Q: Which surface of the target does this antibody Fv cover? The target is a DivIVA domain-containing protein from Nocardioides, possibly just one domain of it.

Target sequence: MDGTYDAQAGTRFPTTKWREGYDVASVDEFVARAERAVSFRDGSVRSEDVEQVRFAPVRWRTGYDMDAVDTHLEQLASQLKGIES

Starting Fv: VH: EVQLQESGPSLVKPSQTLSLTCSVTGDSIEDDGWSWIRKFPGNKLEYMGYIGDEGQTGYHPSLKSRISITRDTSKNQHYLQLSSVTTEDTATYYCANDYLDYWGEGTLVTVSA VL: DIVLTQSPATLSVTPGDSVSLSCRASQSVSKSLHWYQQKSHESPRLLIKYISDRESGIPSRFSGSGSGTDFTLSINSVETEDFGMYFCQQSYGPVLTFGGGTKLEIK

The two are predicted to dock like this:
């Protein structure tokens, strides 16, 4: 089985079907906004927004790997805190 | 507010099929997923299975040969069938939503000769 | 199946005591670990979802912590209405499982 032979092409995070994951559309929408806020330093998303965000869990369809998303959110919150100080 | 209520017989003989109904109010069952859980004597809880918002099902592996979860969206009900019951199937049966934050009152089913 | 092991099996306390209930998973469940209370003749009641998120209407004396495989439910200053069974539950794996429960009883 080829390691380049997979279904994660075009996704921000690894996906899962058999384990609980985060709703893909919700994560993509929020992460895009937070990443823009980091780049533009415009306060449109604050570190507390990232710390408080909750994504709908999904089990019966493809979702994002929760650990991967959570790790990235921690990085975004840290970057935003640095901007806010 | 979502409310769930189990109904069905309280006594079933060994080898028969246990059939329970969950009636849902305050939500349309096609918009969400629904689960069945049972609690054995001695406080052991077992997740039995679910039916999802598109009618897809998933079952506990130990029950897969004997369990069926179905729904009737026109009646806003979902159903549990468990075939070939034994006394080990004696339990309180609950229906719940997929996040397990809304539960029915539960119904005790005794399997006895 | 992911096995959740709760300890102790029984915890006898006086109202006003602070307590911790343990739940250990046989493999990582990420953050998909939840806590329920069940009193005699009642349905399970969700207390805490996703390790630490208190459900609406749950008193602040209940809190949850942990990660991966090791989780704790804490009750700060137990009240008389808190006595009953407590179960942890994981929703990470393909088969949802519950712990064996901890009975919180009056000393």
């Amino acid at each position: 089985m080829d390691g380049t032979y997979d279904a994660q092409a075009g996704t921000r995070f690894p996906t899962t079907k058999w384990r609980e994951g985060y709703d893909v559309a919700s994560v993509d929408e929020f992460v895009a906004r937070a990443e823009r806020a980091v780049s533009f330093r415009d306060g449109s998303v604050r570190s507390e927004d990232v710390e408080q965000v909750r994504f709908a869990p999904v089990r019966w369809r493809t979702g994002y790997d929760m650990d991967a998303v959570d790790t990235h959110l921690e990085q975004l919150a840290s970057q935003l805190k640095g901007i806010e100080s | 507010e979502v409310q769930l209520q189990e109904s069905g017989p309280s006594l079933v003989k060994p080898s028969q099929t246990l059939s329970l109904t969950c009636s849902v109010t305050g939500d349309s069952i096609e918009d969400d997923g629904w689960s069945w859980i049972r609690k054995f004597p001695g406080n052991k809880l077992e997740y039995m299975g679910y039916i999802g918002d598109e009618g897809q099902t998933g079952y506990h592996p130990s029950l897969k040969s004997r369990i069926s979860i179905t729904r009737d969206t026109s009646k806003n009900q979902h159903y549990l069938q468990l075939s070939s019951v034994t006394t080990e199937d004696t339990a309180t049966y609950y229906c719940a939503n997929d996040y397990l934050d809304y539960w029915g009152e539960g119904t005790l089913v005794t399997v006895s000769a | 199946d992911i096995v959740l092991t709760q300890s102790p099996a029984t915890l006898s306390v006086t109202p006003g005591d602070s307590v911790s209930l343990s739940c250990r998973a046989s493999q990582s469940v990420s953050k998909s670990l939840h806590w329920y209370q069940q009193k005699s003749h009642e349905s399970p009641r969700l207390l805490i979802k996703y390790i630490s998120d208190r459900e609406s209407g749950i008193p602040s004396r209940f809190s949850g912590s942990g990660s991966g495989t090791d989780f704790t439910l804490s009750i700060n200053s137990v009240e008389t209405e808190d006595f009953g069974m407590y179960f942890c539950q994981q929703s990470y794996g393909p088969v949802l499982t519950f712990g064996g429960g901890t009975k919180l009883e009056i000393k």

A: It covers mainly two loop stretches, one bearing R19, E20 and Y22, the other R54, P57, R59, W60 and R61, along with helical residues D67 and D70. All the structures and outcomes here are computed predictions, and none comes from an experiment. Binder residues are marked VH or VL, while unmarked residues belong to the target. Numbering runs sequentially along each chain and follows no antibody scheme.

Q: The first round makes VH G52Q in CDR-H2. What happens?

A: The glycine has no steady contact with the target. The change is predicted to boost binding, and this design becomes the current lead. The glutamine only grazes W60 and R61, but VH Y47 now rests against W60, and the VL P94 backbone hydrogen-bonds to it. VL S91 trades its backbone bond to R59 for packing. The benefit may therefore be indirect, through better seating of this target loop.

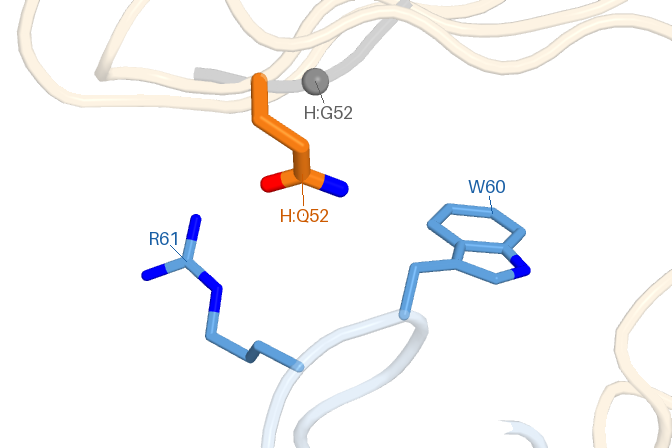
VH G52Q is shown with W60 and R61, with the old side chain gray, the new one orange and target residues blue. These views use one predicted model apiece and draw its polar contacts as dashes; only those that persist from model to model count as bonds in the text.

Q: What about VL S91R in CDR-L3?

A: The serine hydrogen-bonds to E20 and lies against R59. Arginine is predicted to diminish binding sharply. No reliable pose emerges, but a long, positive side chain probably fits poorly beside R59, even with acidic E20 nearby.

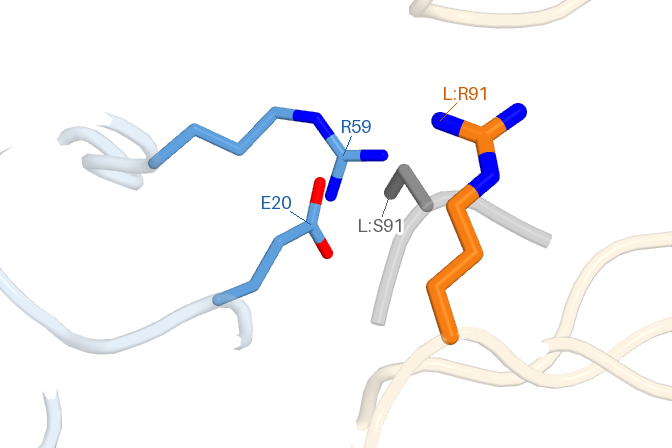
VL S91R is shown with target residues E20 and R59.

Q: How does VL Y50F in CDR-L2 fare?

A: The tyrosine hydrogen-bonds to E20 and packs against both E20 and P57. This change is predicted to diminish binding greatly. The resulting arrangement is uncertain, but phenylalanine lacks only the hydroxyl, which suggests that E20 needs a polar partner here.

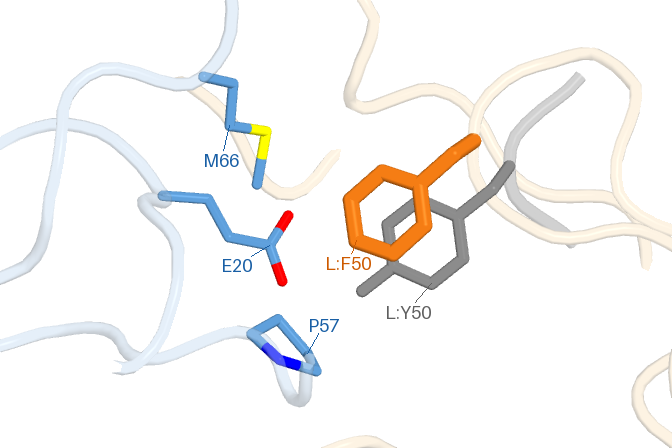
VL Y50F appears with target residues E20, P57 and M66.

Q: And VL S91P, back in CDR-L3?

A: This again replaces the serine touching E20 and R59. Proline is predicted to diminish binding severely, and its placement is unresolved. It has no hydroxyl to offer E20 and also constrains the backbone, so either effect could be responsible.

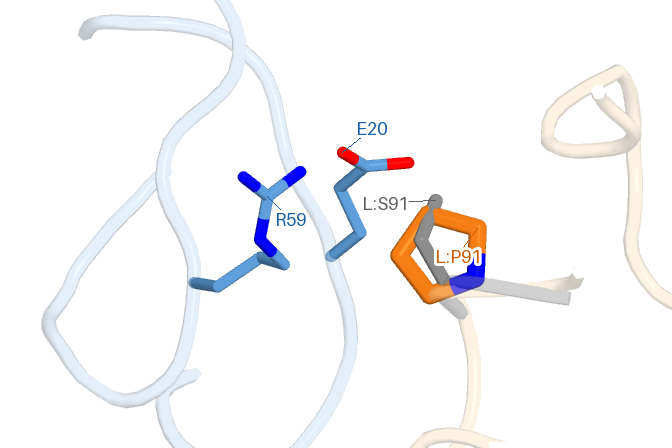
VL S91P is drawn with target residues E20 and R59.

Q: What does VH Y99E do in CDR-H3?

A: In the current lead, the tyrosine rests on P57. Glutamate is predicted to diminish binding. It makes no lasting target contact, and the design loses the W60 contacts of VH Y47 and VL P94, plus the packing of VL S91 against R59. Proline's ring likely suits an aromatic face better than a charged group.

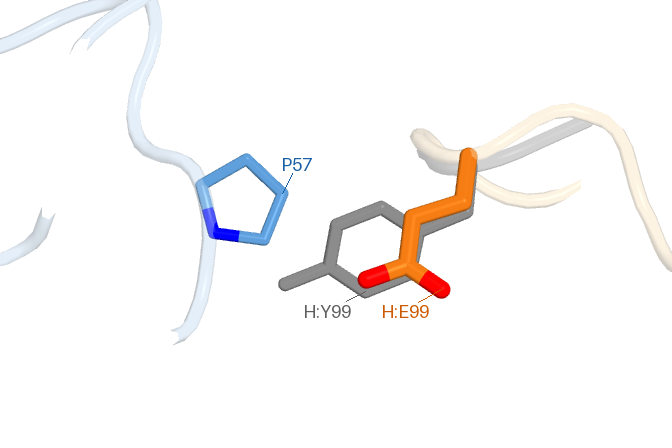
VH Y99E is shown with target residue P57.

Q: What follows from VL S32N in CDR-L1?

A: This serine is another hydrogen-bond partner of E20. The change is predicted to diminish binding by a wide margin. There is no dependable structure to inspect. Asparagine can also donate hydrogen bonds, so the difficulty may be its greater size or different geometry.

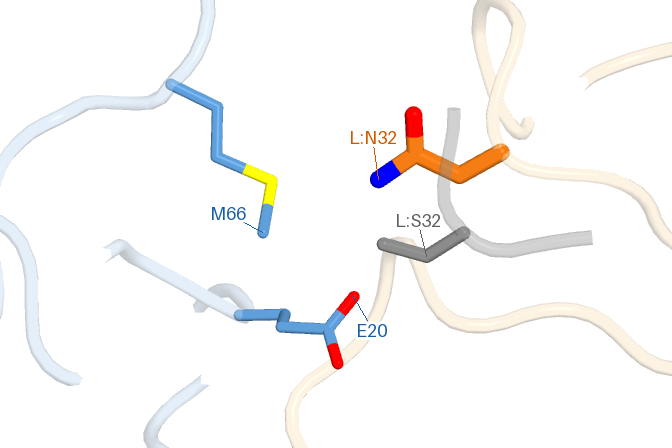
VL S32N appears with target residues E20 and M66.

Q: How about VL D53G in CDR-L2?

A: The aspartate forms a salt bridge with R54. Glycine is predicted to diminish binding. It has no consistent contact with the target, so losing the charge pair is the simplest explanation, though a more flexible loop could contribute.

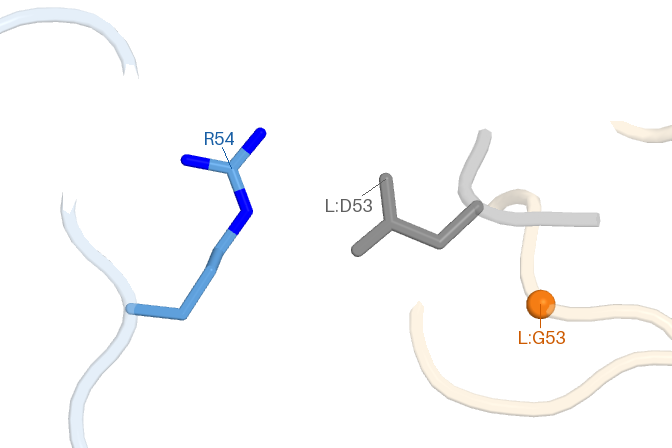
VL D53G is drawn with target residue R54.

Q: What is the result of VL S91F?

A: The current lead still has serine here, bonded to E20 and touching R59. Phenylalanine is predicted to diminish binding steeply, and no trustworthy pose results. With arginine, proline and phenylalanine all faring badly, the position seems to need a small side chain that can hydrogen-bond.

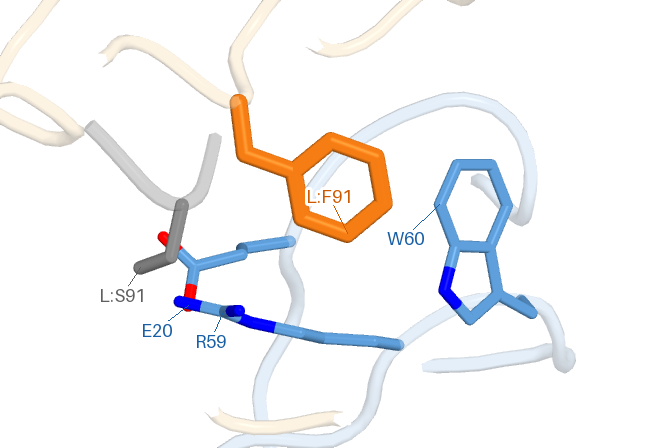
VL S91F is shown with target residues E20, R59 and W60.

Q: This round makes VH Y50F in CDR-H2. What happens?

A: This tyrosine packs against W60. The change is predicted to leave binding about the same, so the current lead keeps tyrosine. Phenylalanine meets W60 too, suggesting that the ring supplies the contact and the hydroxyl adds little.

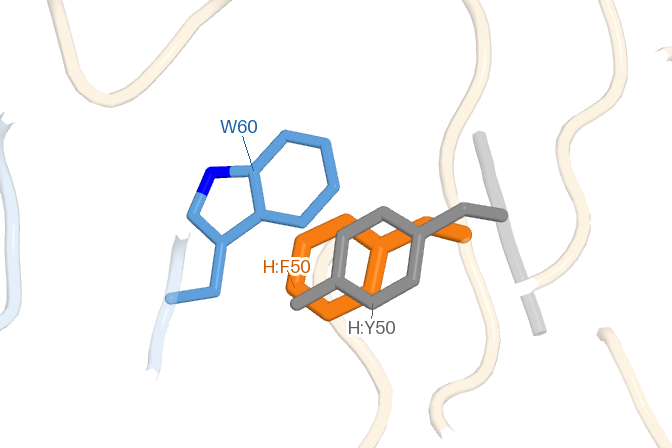
VH Y50F appears with target residue W60.

Q: And VL Y50N?

A: It removes the tyrosine that bonds to E20 and lies against E20 and P57. Asparagine is predicted to diminish binding. It holds no steady contact, and backbone hydrogen bonds from VH D98 to R59 and from VL P94 to W60 disappear. It is probably too short to reach E20. The penalty is smaller than with phenylalanine, a difference the contacts do not explain.

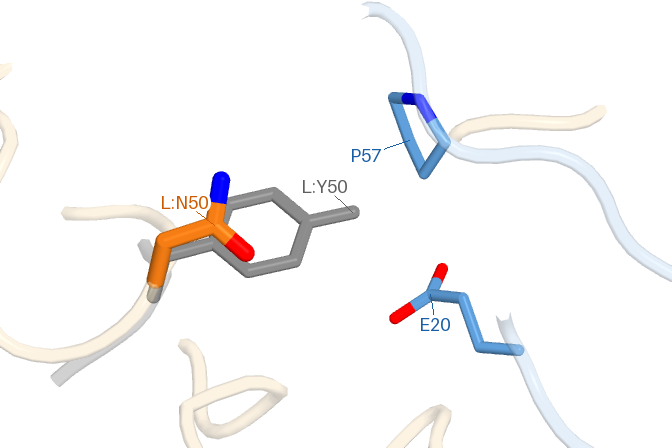
VL Y50N is drawn with target residues E20 and P57.

Q: What does VL Y92F do in CDR-L3?

A: The tyrosine hydrogen-bonds to R19, packs against R19 and M66, and shares a backbone-to-backbone bond with E20. Predicted binding is essentially unchanged, and the change is not kept. Phenylalanine preserves everything except the hydrogen bond to R19, which therefore looks dispensable.

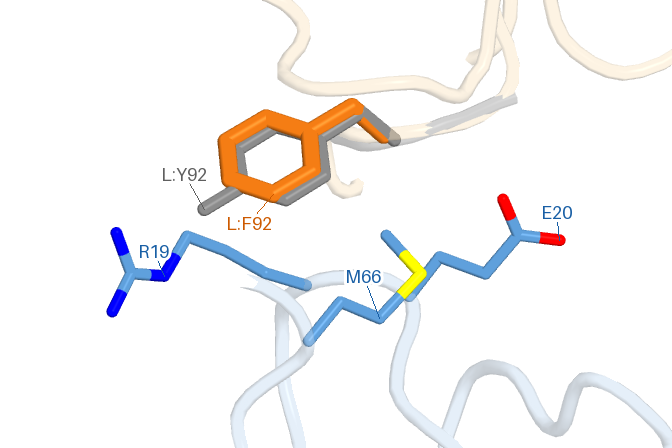
VL Y92F is shown with target residues R19, E20 and M66.

Q: How does VL L96A, in the same loop, turn out?

A: The leucine sits against R59 and W60. Alanine is predicted to diminish binding. It maintains neither contact, presumably because a methyl group cannot fill the space that leucine occupies.

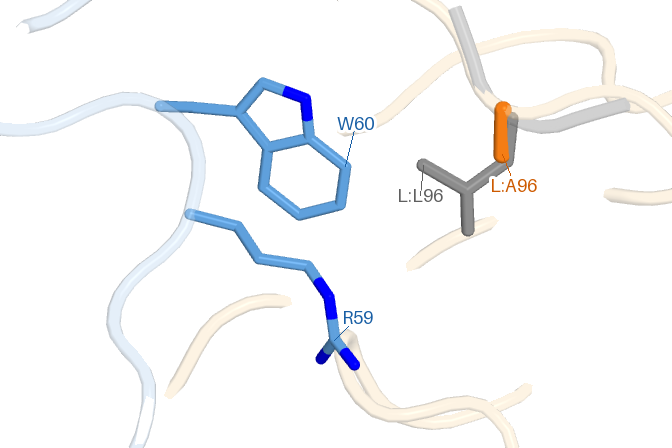
VL L96A appears with target residues R59 and W60.

Q: What about VL K31F in CDR-L1?

A: The lysine hydrogen-bonds to Y22 and forms a salt bridge with D70. The change is predicted to diminish binding. Where phenylalanine would sit is unclear, but it offers neither a positive charge nor a side-chain donor, which plausibly accounts for the loss.

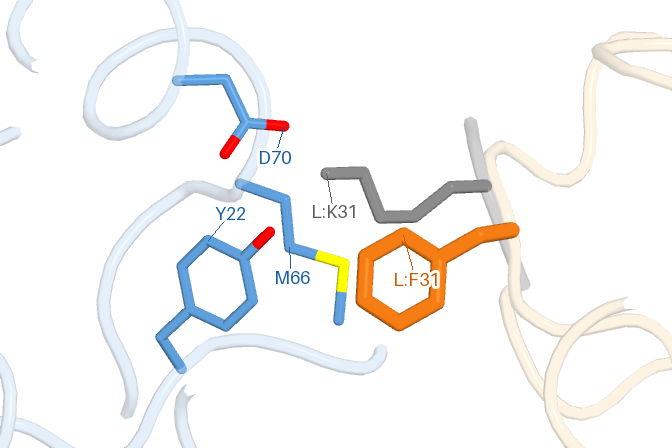
VL K31F is drawn with target residues Y22, M66 and D70.

Q: What comes of VH Y50L?

A: The tyrosine being replaced leans on W60. Leucine is predicted to diminish binding, and the geometry cannot be assigned with confidence. Since phenylalanine is tolerated here, W60 appears to prefer a flat aromatic partner to a branched hydrophobic one.

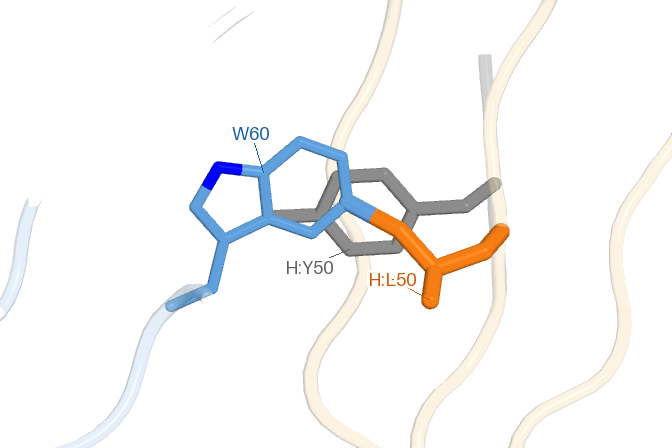
VH Y50L is shown with target residue W60.

Q: How does VH Y99F fare?

A: The tyrosine's contact is with P57. Phenylalanine is predicted to boost binding, and it joins VH G52Q in the current lead. Its ring touches both P57 and R59. VL S91 gains a hydrogen bond to R59, while that arginine loses its salt bridge with VH D98 and its packing with VL L96. Given the glutamate result, a nonpolar ring seems to suit this spot, although the rearrangement around R59 may also matter.

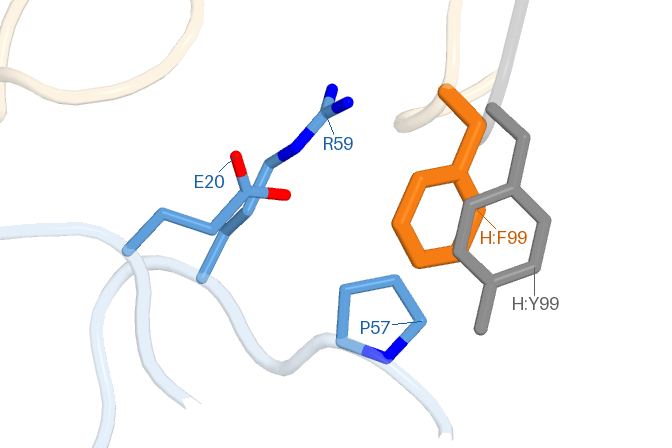
VH Y99F appears with target residues E20, P57 and R59.

Q: What happens with VL Y92D?

A: In the current lead, the tyrosine packs against R19, hydrogen-bonds to it, and pairs its backbone with that of E20. Binding is predicted to stay roughly level, so tyrosine remains. Aspartate still touches R19 and forms a salt bridge with it, but the backbone bond to E20 goes, as does the one from VL P94 to W60. The gain and losses may cancel.

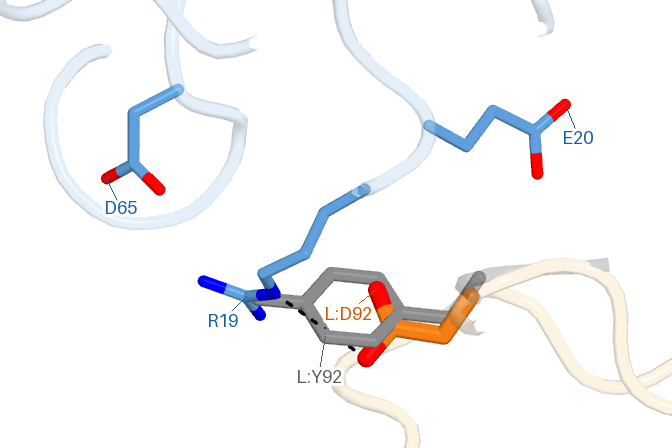
VL Y92D is drawn with target residues R19, E20 and D65.

Q: And VH D98E in CDR-H3?

A: The aspartate hydrogen-bonds to R59 through its backbone. Glutamate is predicted to boost binding and is carried into the current lead. It retains that bond and adds packing against W60, while VH Q52 gains a hydrogen bond to the R59 backbone. The charge is the same, so the extra reach of one methylene is the likely cause.

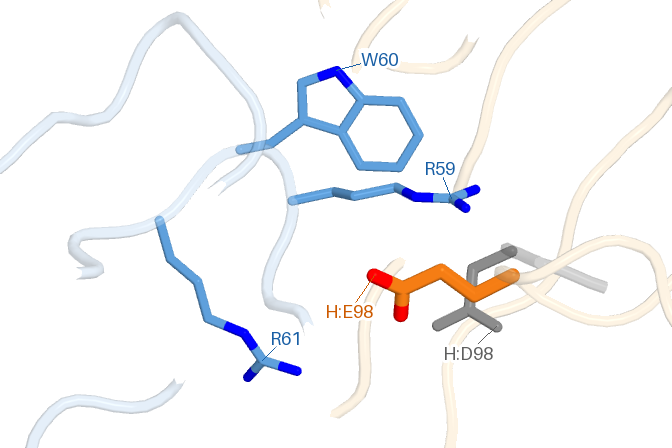
VH D98E is shown with target residues R59, W60 and R61.

Q: Which design is best overall?

A: It is the one combining VH G52Q, VH Y99F and VH D98E, with VL unchanged. Together these changes are predicted to boost binding greatly over the start, though confidence in the modelled interface is only moderate.

Final Fv: VH: EVQLQESGPSLVKPSQTLSLTCSVTGDSIEDDGWSWIRKFPGNKLEYMGYIQDEGQTGYHPSLKSRISITRDTSKNQHYLQLSSVTTEDTATYYCANEFLDYWGEGTLVTVSA VL: DIVLTQSPATLSVTPGDSVSLSCRASQSVSKSLHWYQQKSHESPRLLIKYISDRESGIPSRFSGSGSGTDFTLSINSVETEDFGMYFCQQSYGPVLTFGGGTKLEIK

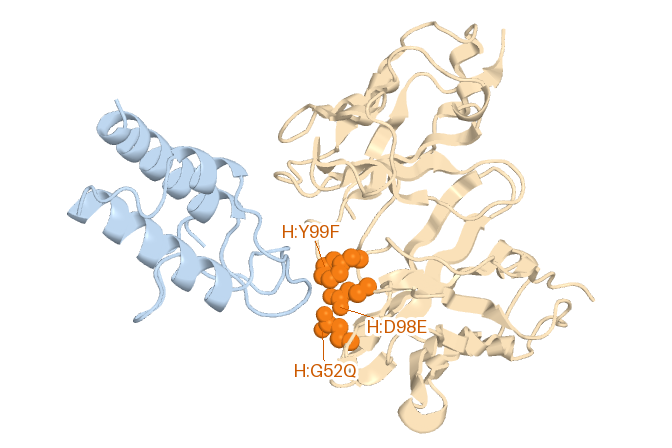
The whole final complex is shown with the target pale blue, the binder pale orange and side chains that differ from the start as orange spheres.

Q: What does this target want from a binder?

A: Around E20, the predictions favor closely fitted hydroxyl groups, supplied by VL S32, VL S91 and VL Y50. They also favor complementary charges, with VL K31 facing D70 and VL D53 facing R54.

Along the loop from P57 to W60, they favor packing: phenylalanine at VH 99, an aromatic ring at VH 50, leucine's bulk at VL 96 and glutamate's length at VH 98. Glutamine at VH 52 adds a polar partner for the R59 backbone. VL 92 is more permissive, accepting phenylalanine or aspartate beside R19.

The predictions argue against enlarging the serines around E20, removing the hydroxyls that meet it, breaking those charge pairs, or putting a charge against P57. Each hydroxyl has to be judged by its surroundings: the same tyrosine-to-phenylalanine change is predicted to diminish binding sharply at VL 50, leave it level at VH 50 and VL 92, and boost it at VH 99.